A phenylalanine on one strand of a NUDIX hydrolase from Dactylosporangium sits among leucines, forming a hydrophobic patch against which a helical, 75-residue minibinder is modelled. All structures and binding effects here are computed, and experiments might show otherwise.

Target: MEHLAVGAVVRRGKDVLLVGDGDALPGGAVEDGTPLLAKVAREAGYAGVTAERLLWVARYRAAGDDYAMLGFEVTGVGAHDGSGEWVHLTEAVERLGRMWFAPIREPAVAYLTGRARVATLWTWTELDGAPATVPGVRPA

Starting binder: MNIFDLFENFDNKEILEEFYEELDEMMEIYSKKILKILNTGDDDDISFKKIKEVVKKIFIFIYYLLIYYIFFKKK

Predicted structure:
């Protein structure tokens, strides 16, 4: 497992927080030694965060690279700084569904639409000569 | 085709259901461990390494679980 990335689902009523011009979850690639929750807090516009639930674990293996992507339900500590965009759940699903990278897109959309429960497991593997991407998820 | 794909093409629905029930139970345990590491926050650098090790264990566990269900539970 060479690489770690995270995504955070931060809710406020019926809204979900999106960042990156309103089309991404807070988070991103995590470098070795990086404080994971501090990175999430900064990306989500909070002084700190609490991870409430593990939503998914996705593994992507391609061309000698091995990535782990984790999704968390996150609660912000203190006041939100006004960054990002609070987007109604239905619109958030549509925006995230346009993401080109399936290992980030599919777990998030499945969770937010109720097709998947929490703590789901996903795998994508790209084989030599042809991509072979098959999620190993069992919907709730 | 990876080993998950091979297993999911089995005709034995009962074996698939047993596999996913055990996977669900173990994922509940692993999710609690990950959350404890993140939220107790003894050292964020150590937490990063611990999270990666738990994720590795998840995928090792699944590999052994698949072998068990393919070779020892299949009828």
């Amino acid at each position: 497992m060479e690489h770690l990335a995270v995504g955070a689902v931060v809710r406020r009523g019926k809204d979900v927080l999106l960042v990156g011009d309103g089309d991404a979850l807070p988070g991103g690639a995590v470098e070795d030694g990086t404080p994971l929750l501090a990175k999430v807090a900064r990306e989500a516009g909070y002084a700190g965060v609490t991870a409430e639930r593990l939503l998914w674990v996705a593994r992507y293996r391609a061309a000698g690279d091995d990535y782990a992507m984790l999704g968390f339900e996150v609660t912000g500590v203190g006041a939100h700084d006004g960054s990002g965009e609070w987007v109604h759940l239905t619109e958030a699903v549509e925006r995230l569904g346009r993401m080109w990278f399936a290992p980030i897109r599919e777990p998030a959309v499945a969770y937010l639409t109720g097709r998947a429960r929490v703590a789901t497991l996903w795998t994508w593997t790209e084989l030599d000569g042809a991509p072979a991407t098959v999620p190993g998820v069992r919907p709730a | 085709m990876n080993i998950f794909d091979l297993f999911e093409n089995f005709d034995n629905k009962e074996i698939l259901e047993e596999f996913y029930e055990e996977l669900d139970e173990m994922m509940e345990i692993y999710s609690k461990k990950i959350l404890k590491i993140l939220n107790t926050g003894d050292d964020d650098d150590i937490s990063f390494k611990k999270i990666k090790e738990v994720v590795k264990k998840i995928f090792i566990f699944i590999y052994y679980l698949l072998i068990y269900y393919i070779f020892f539970k299949k009828k």

Target residues take three-letter names (Phe72), while binder residues are spelled out (leucine 38). Each variant is built on the running best and replaces it only if predicted to bind better.

## Variant 1

With leucine 38 to phenylalanine, asparagine 39 to valine and lysine 56 to tryptophan, predicted binding drops. The ring at 38 keeps Leu36, Leu37 and Phe72, but valine cannot reproduce the asparagine's hydrogen bond to the Ala51 backbone, and tryptophan leaves Met1. Either loss may contribute.

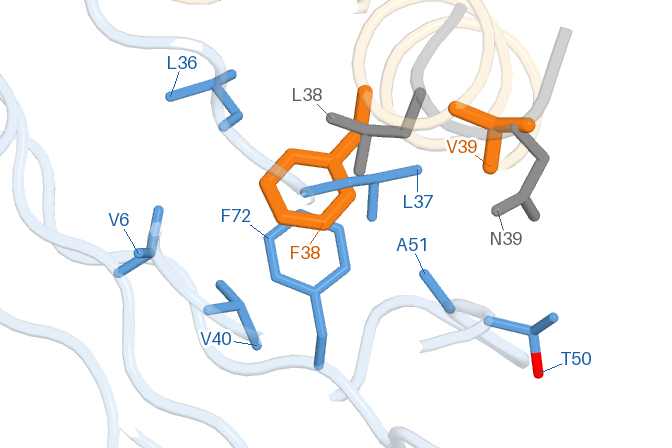
Leucine 38 to phenylalanine and asparagine 39 to valine near target Leu37, Ala51 and Phe72, with old side chains gray, new ones orange and target residues blue. Each close-up shows one of several predicted models, with close polar atoms joined by dashes; the text goes by what most predictions agree on, which may be fewer bonds.

## Variant 2

According to the model, isoleucine 62 to asparagine likely enhances binding, and it is carried forward. Both side chains rest on Leu121, while phenylalanine 59 gains Met1 and Ala68. The smaller residue may let the third helix settle, though the contacts offer no clear explanation.

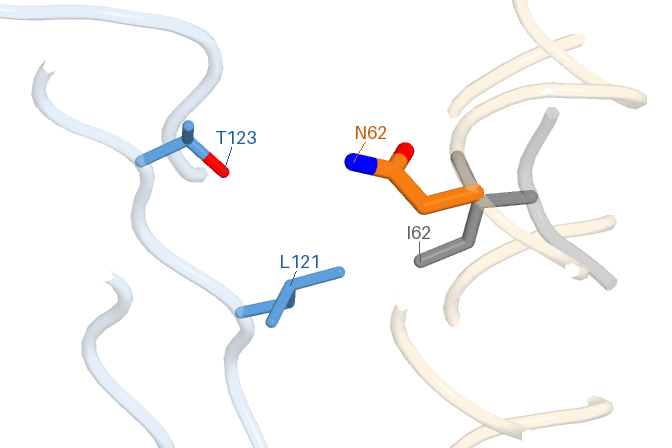
Isoleucine 62 to asparagine beside Leu121 and Thr123.

## Variant 3

The variant combining tyrosine 20 to phenylalanine, glutamate 28 to isoleucine and leucine 35 to lysine is expected to roughly keep the running best's affinity. Lysine still lies against Ala51 and Phe72, probably through its methylene chain, and hydrogen-bonds to the Glu52 backbone. Phenylalanine retains Arg138 and Pro139, although the binder shifts position.

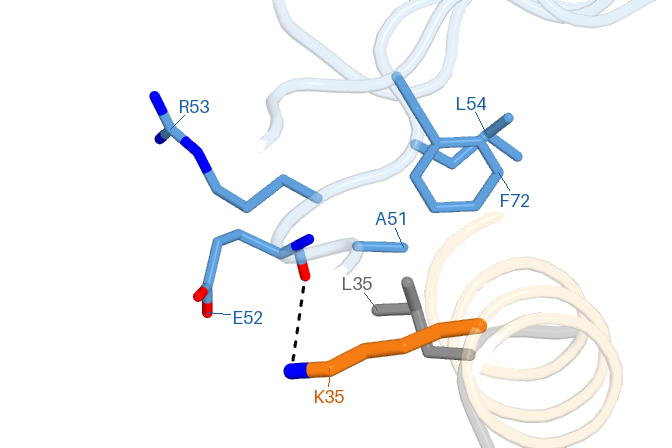
Leucine 35 to lysine near Ala51, Glu52 and Phe72.

## Variant 4

Glutamate 8 to glutamine, phenylalanine 48 to isoleucine and phenylalanine 59 to tyrosine give a binder predicted to associate more readily, and all are kept. Tyrosine, with its added hydroxyl, hydrogen-bonds to the backbone of Val57, Arg59 and Trp122. Isoleucine trades Glu31 and Asp32 for Leu36, and glutamine makes no lasting contact. Credit cannot be assigned individually.

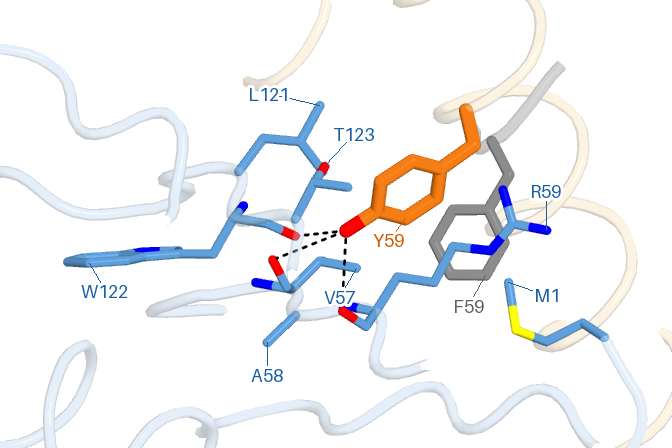
Phenylalanine 59 to tyrosine near Val57, Arg59 and Trp122.

## Variant 5

With glutamate 21 to glutamine, methionine 27 to phenylalanine and aspartate 43 to asparagine, modelled binding drops sharply. Aspartate hydrogen-bonds to the backbone of Leu36, Leu37 and Ala38, as suits a carboxylate at a helix's start; asparagine touches only Pro35. The rigid ring at 27 also exchanges Leu121 for Leu54 and Trp56, another possible cause.

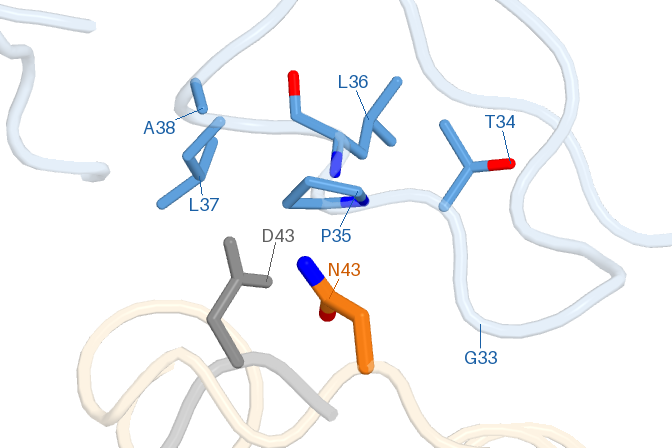
Aspartate 43 to asparagine near Pro35, Leu36 and Leu37.

## Variant 6

The model suggests that asparagine 2 to aspartate, phenylalanine 4 to tyrosine and isoleucine 48 to phenylalanine together enhance binding, giving a new running best. Tyrosine adds Thr123 and Val134 to Thr125, and the restored ring at 48 regains Glu31 and Asp32. Broader packing plausibly outweighs the hydrogen bonds that aspartate 43 loses.

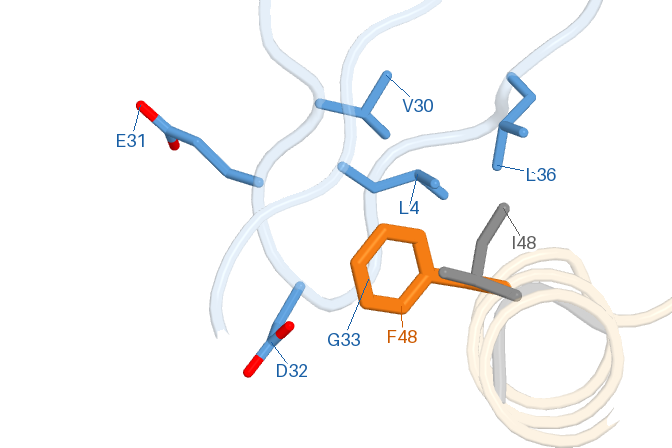
Isoleucine 48 to phenylalanine near Leu4, Val30 and Asp32.

## Variant 7

The variant with leucine 35 to valine, asparagine 62 to leucine and leucine 66 to glutamine is expected to lose affinity. Valine retains the leucine's partners, but position 62 moves from Leu121 to Pro135, and the first helix loses packing. As with the original isoleucine, a hydrophobic residue may suit 62 less well.

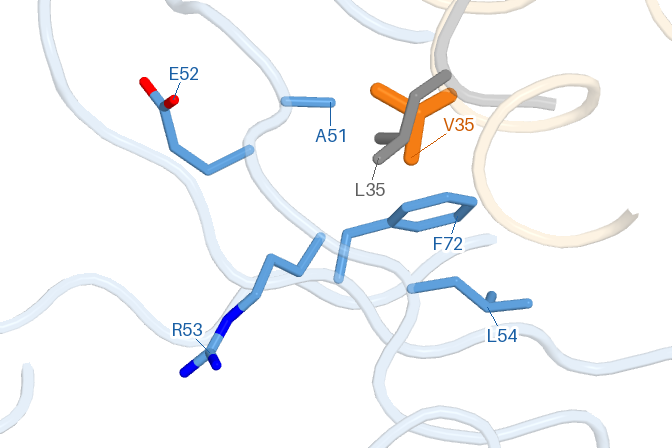
Leucine 35 to valine near Ala51, Leu54 and Phe72.

## Variant 8

Aspartate 45 to lysine, phenylalanine 48 to tyrosine and tyrosine 59 to phenylalanine give a binder predicted to associate about as readily. Position 45 touches Gly33 with either charge. A hydrogen bond to Asp32 appears at 48 while those at 59 vanish, so the changes may offset each other.

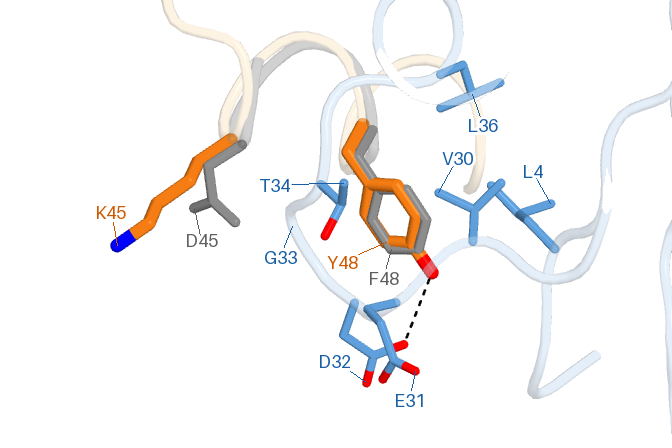
Phenylalanine 48 to tyrosine and aspartate 45 to lysine near Asp32 and Gly33.

## Variant 9

With aspartate 5 to glutamate, predicted binding holds steady. Both acids merely graze Ala130 and Ala132, so the extra methylene apparently finds little to engage.

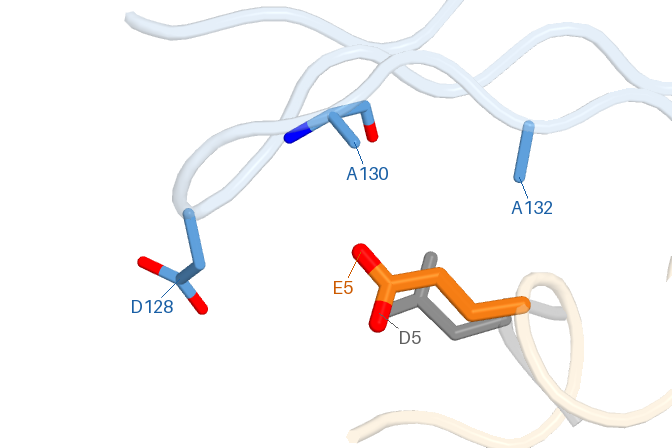
Aspartate 5 to glutamate near Asp128, Ala130 and Ala132.

## Variant 10

According to the model, tyrosine 4 to valine, valine 55 to isoleucine and tyrosine 59 to phenylalanine likely diminish binding. Valine 4 misses Thr123, while isoleucine adds Ala68. Position 59 loses Leu121 and its hydrogen bonds, perhaps costly without a new bond at 48.

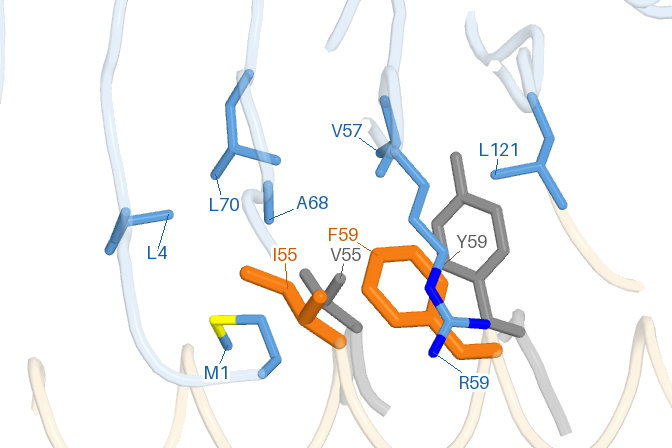
Tyrosine 59 to phenylalanine and valine 55 to isoleucine near Val57, Arg59 and Leu70.

## Variant 11

The variant with serine 31 to tryptophan, leucine 35 to glutamate and aspartate 45 to asparagine is expected to lose much affinity. Glutamate scarcely reaches Ala51, Glu52 or Phe72; unlike lysine, it is short and may be repelled by Glu52. Tryptophan adds bulk yet still contacts only Leu54, and asparagine loosens from Gly33.

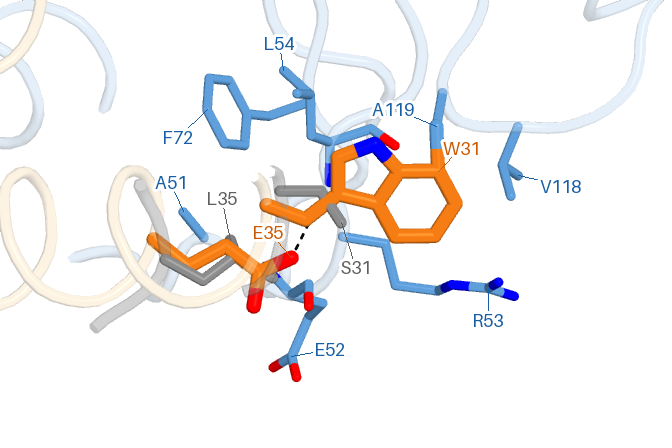
Leucine 35 to glutamate and serine 31 to tryptophan near Glu52, Leu54 and Phe72.

## Variant 12

Leucine 38 to methionine, asparagine 39 to serine and lysine 52 to methionine give a binder predicted to associate less readily. Methionine 38 preserves the hydrophobic contacts, but hydrogen bonds from 39 to the Ala51 backbone and from 52 to the Glu2 backbone disappear. Serine is probably too short, and methionine lacks the amine.

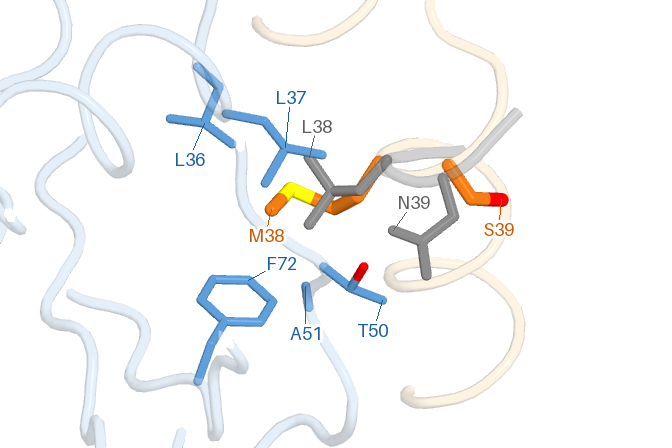
Leucine 38 to methionine and asparagine 39 to serine near Leu37, Ala51 and Phe72.

## Variant 13

With lysine 13 to serine, tyrosine 20 to histidine and phenylalanine 48 to tyrosine, modelled binding drops. Tyrosine 48 gains hydrogen bonds, so suspicion falls on the smaller histidine, which gives up packing on Val137, Arg138 and Pro139 and a bond to the Pro135 backbone.

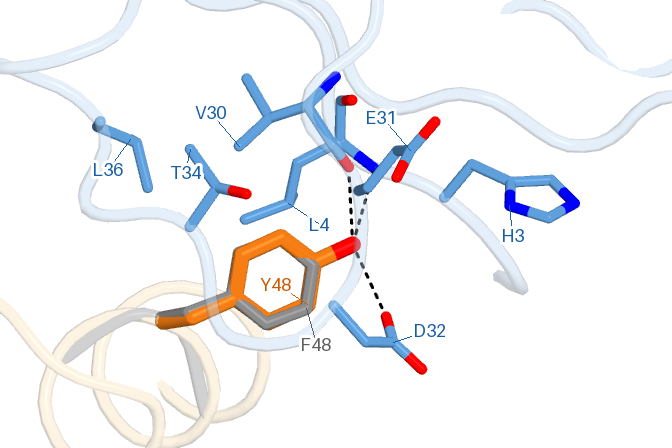
Phenylalanine 48 to tyrosine near Leu4, Val30 and Asp32.

## Variant 14

The model suggests that glutamine 8 to lysine, lysine 13 to glutamate and tyrosine 59 to phenylalanine diminish binding. In the running best, glutamine lies against Ala132 and hydrogen-bonds to the Thr133 backbone; lysine only brushes Thr133. Position 59 again loses its backbone bonds, so both sites may contribute.

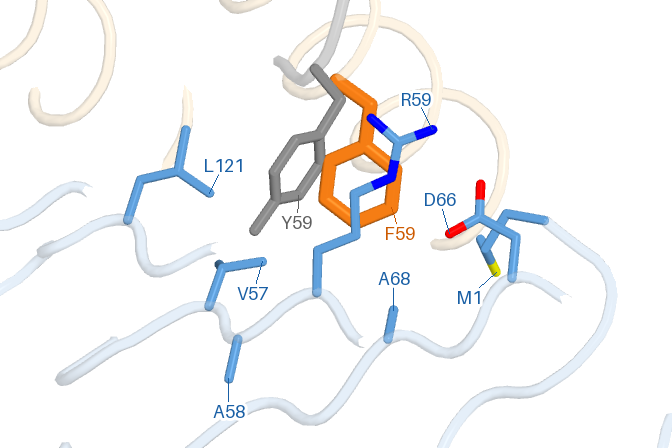
Tyrosine 59 to phenylalanine near Val57, Arg59 and Leu121.

## Variant 15

The variant with tyrosine 4 to leucine, aspartate 44 to glutamine and aspartate 45 to serine is expected to lose affinity. Leucine keeps only Thr123, and glutamine 8 slips off Ala132 and Thr133, suggesting a looser first helix. Glutamine 44 retains Pro35, while serine hardly meets Gly33.

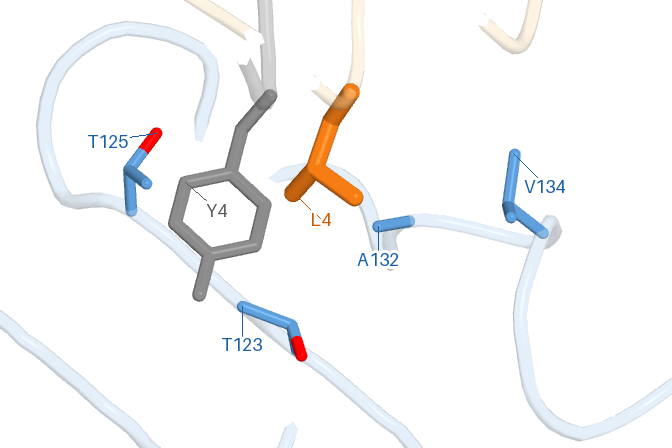
Tyrosine 4 to leucine near Thr123, Thr125 and Val134.

## Variant 16

Tyrosine 4 to valine, alone, gives a binder predicted to associate about as readily. Valine keeps Val134 and trades Thr123 and Thr125 for Ala132 and Thr133. The ring thus seems dispensable, which points to the other mutations in variant 10.

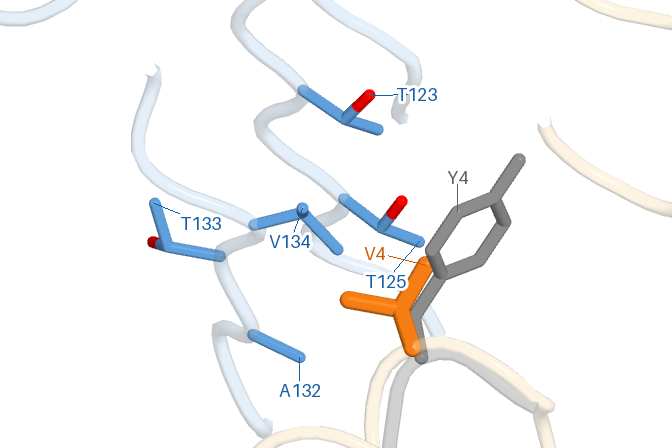
Tyrosine 4 to valine near Thr123, Ala132 and Val134.

## Variant 17

With leucine 23 to methionine, predicted binding drops. Both contact Leu121, but the third helix loses contacts with Met1. Branched leucine may brace the interface better than flexible methionine, though the local contacts do not show this.

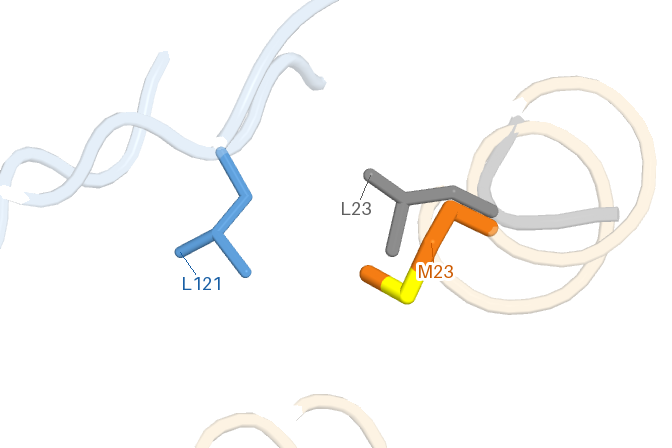
Leucine 23 to methionine beside Leu121.

## Variant 18

According to the model, asparagine 39 to tyrosine, aspartate 45 to glutamate and phenylalanine 48 to tyrosine likely leave binding unchanged. Tyrosine 39, unlike valine or serine, preserves the bond to Ala51, and glutamate retains Gly33. Tyrosine 48 again bonds to Asp32 without evident benefit.

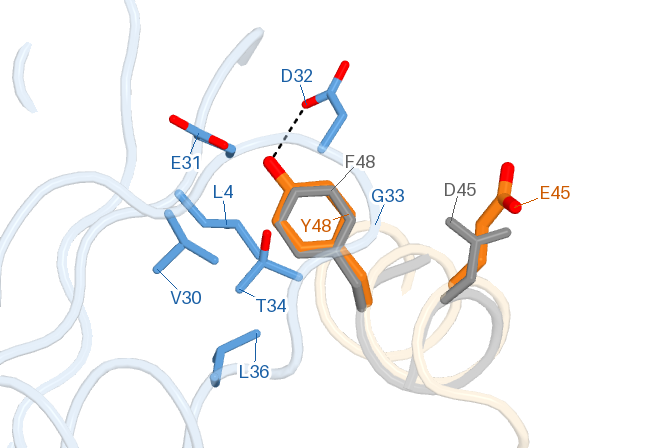
Phenylalanine 48 to tyrosine and aspartate 45 to glutamate near Asp32 and Gly33.

## Variant 19

The glutamate 17 to alanine variant is expected to keep roughly the same affinity. A salt bridge to Arg138 disappears, perhaps cheaply because aspartate 24 also pairs with that arginine. Asparagine 39 loses its bond to Ala51 too, so that bond appears not to be essential.

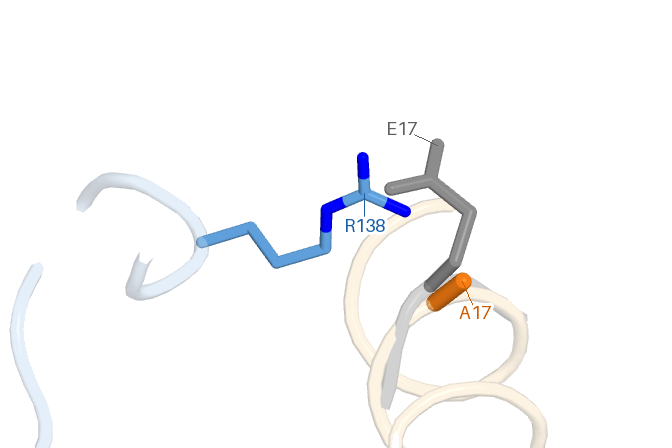
Glutamate 17 to alanine beside Arg138.

## The overall best

Variant 6 is the overall best, predicted to bind far better than the starting design through a confidently modelled interface. It carries aspartate 2, tyrosine 4, glutamine 8, tyrosine 59 and asparagine 62, with position 48 back to phenylalanine.

Final binder: MDIYDLFQNFDNKEILEEFYEELDEMMEIYSKKILKILNTGDDDDISFKKIKEVVKKIYIFNYYLLIYYIFFKKK

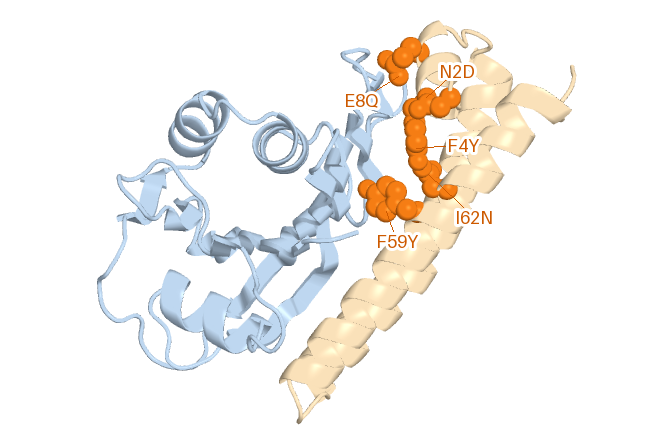
The final complex, with the target pale blue, the binder pale orange and side chains that differ from the start as orange spheres.

The predictions favor a hydrophobic core: leucines 35 and 38 against Phe72, leucine 23 and methionine 27 against Leu121, and an aromatic ring at 48 over Leu4 and Val30. Around it they favor side chains that hydrogen-bond to the target's backbone, notably tyrosines 20 and 59, glutamine 8, and asparagine or tyrosine at 39. Position 62 does better with asparagine than isoleucine, and position 4 accepts tyrosine or valine against Val134, while positions 5 and 17 tolerate the changes tried.

Methionine at 23 is disfavored on its own. Glutamate at 35, bulky rings at 27 or 31, asparagine at 43, histidine at 20 and short residues at 39 also seem best avoided, although each appears only alongside other mutations.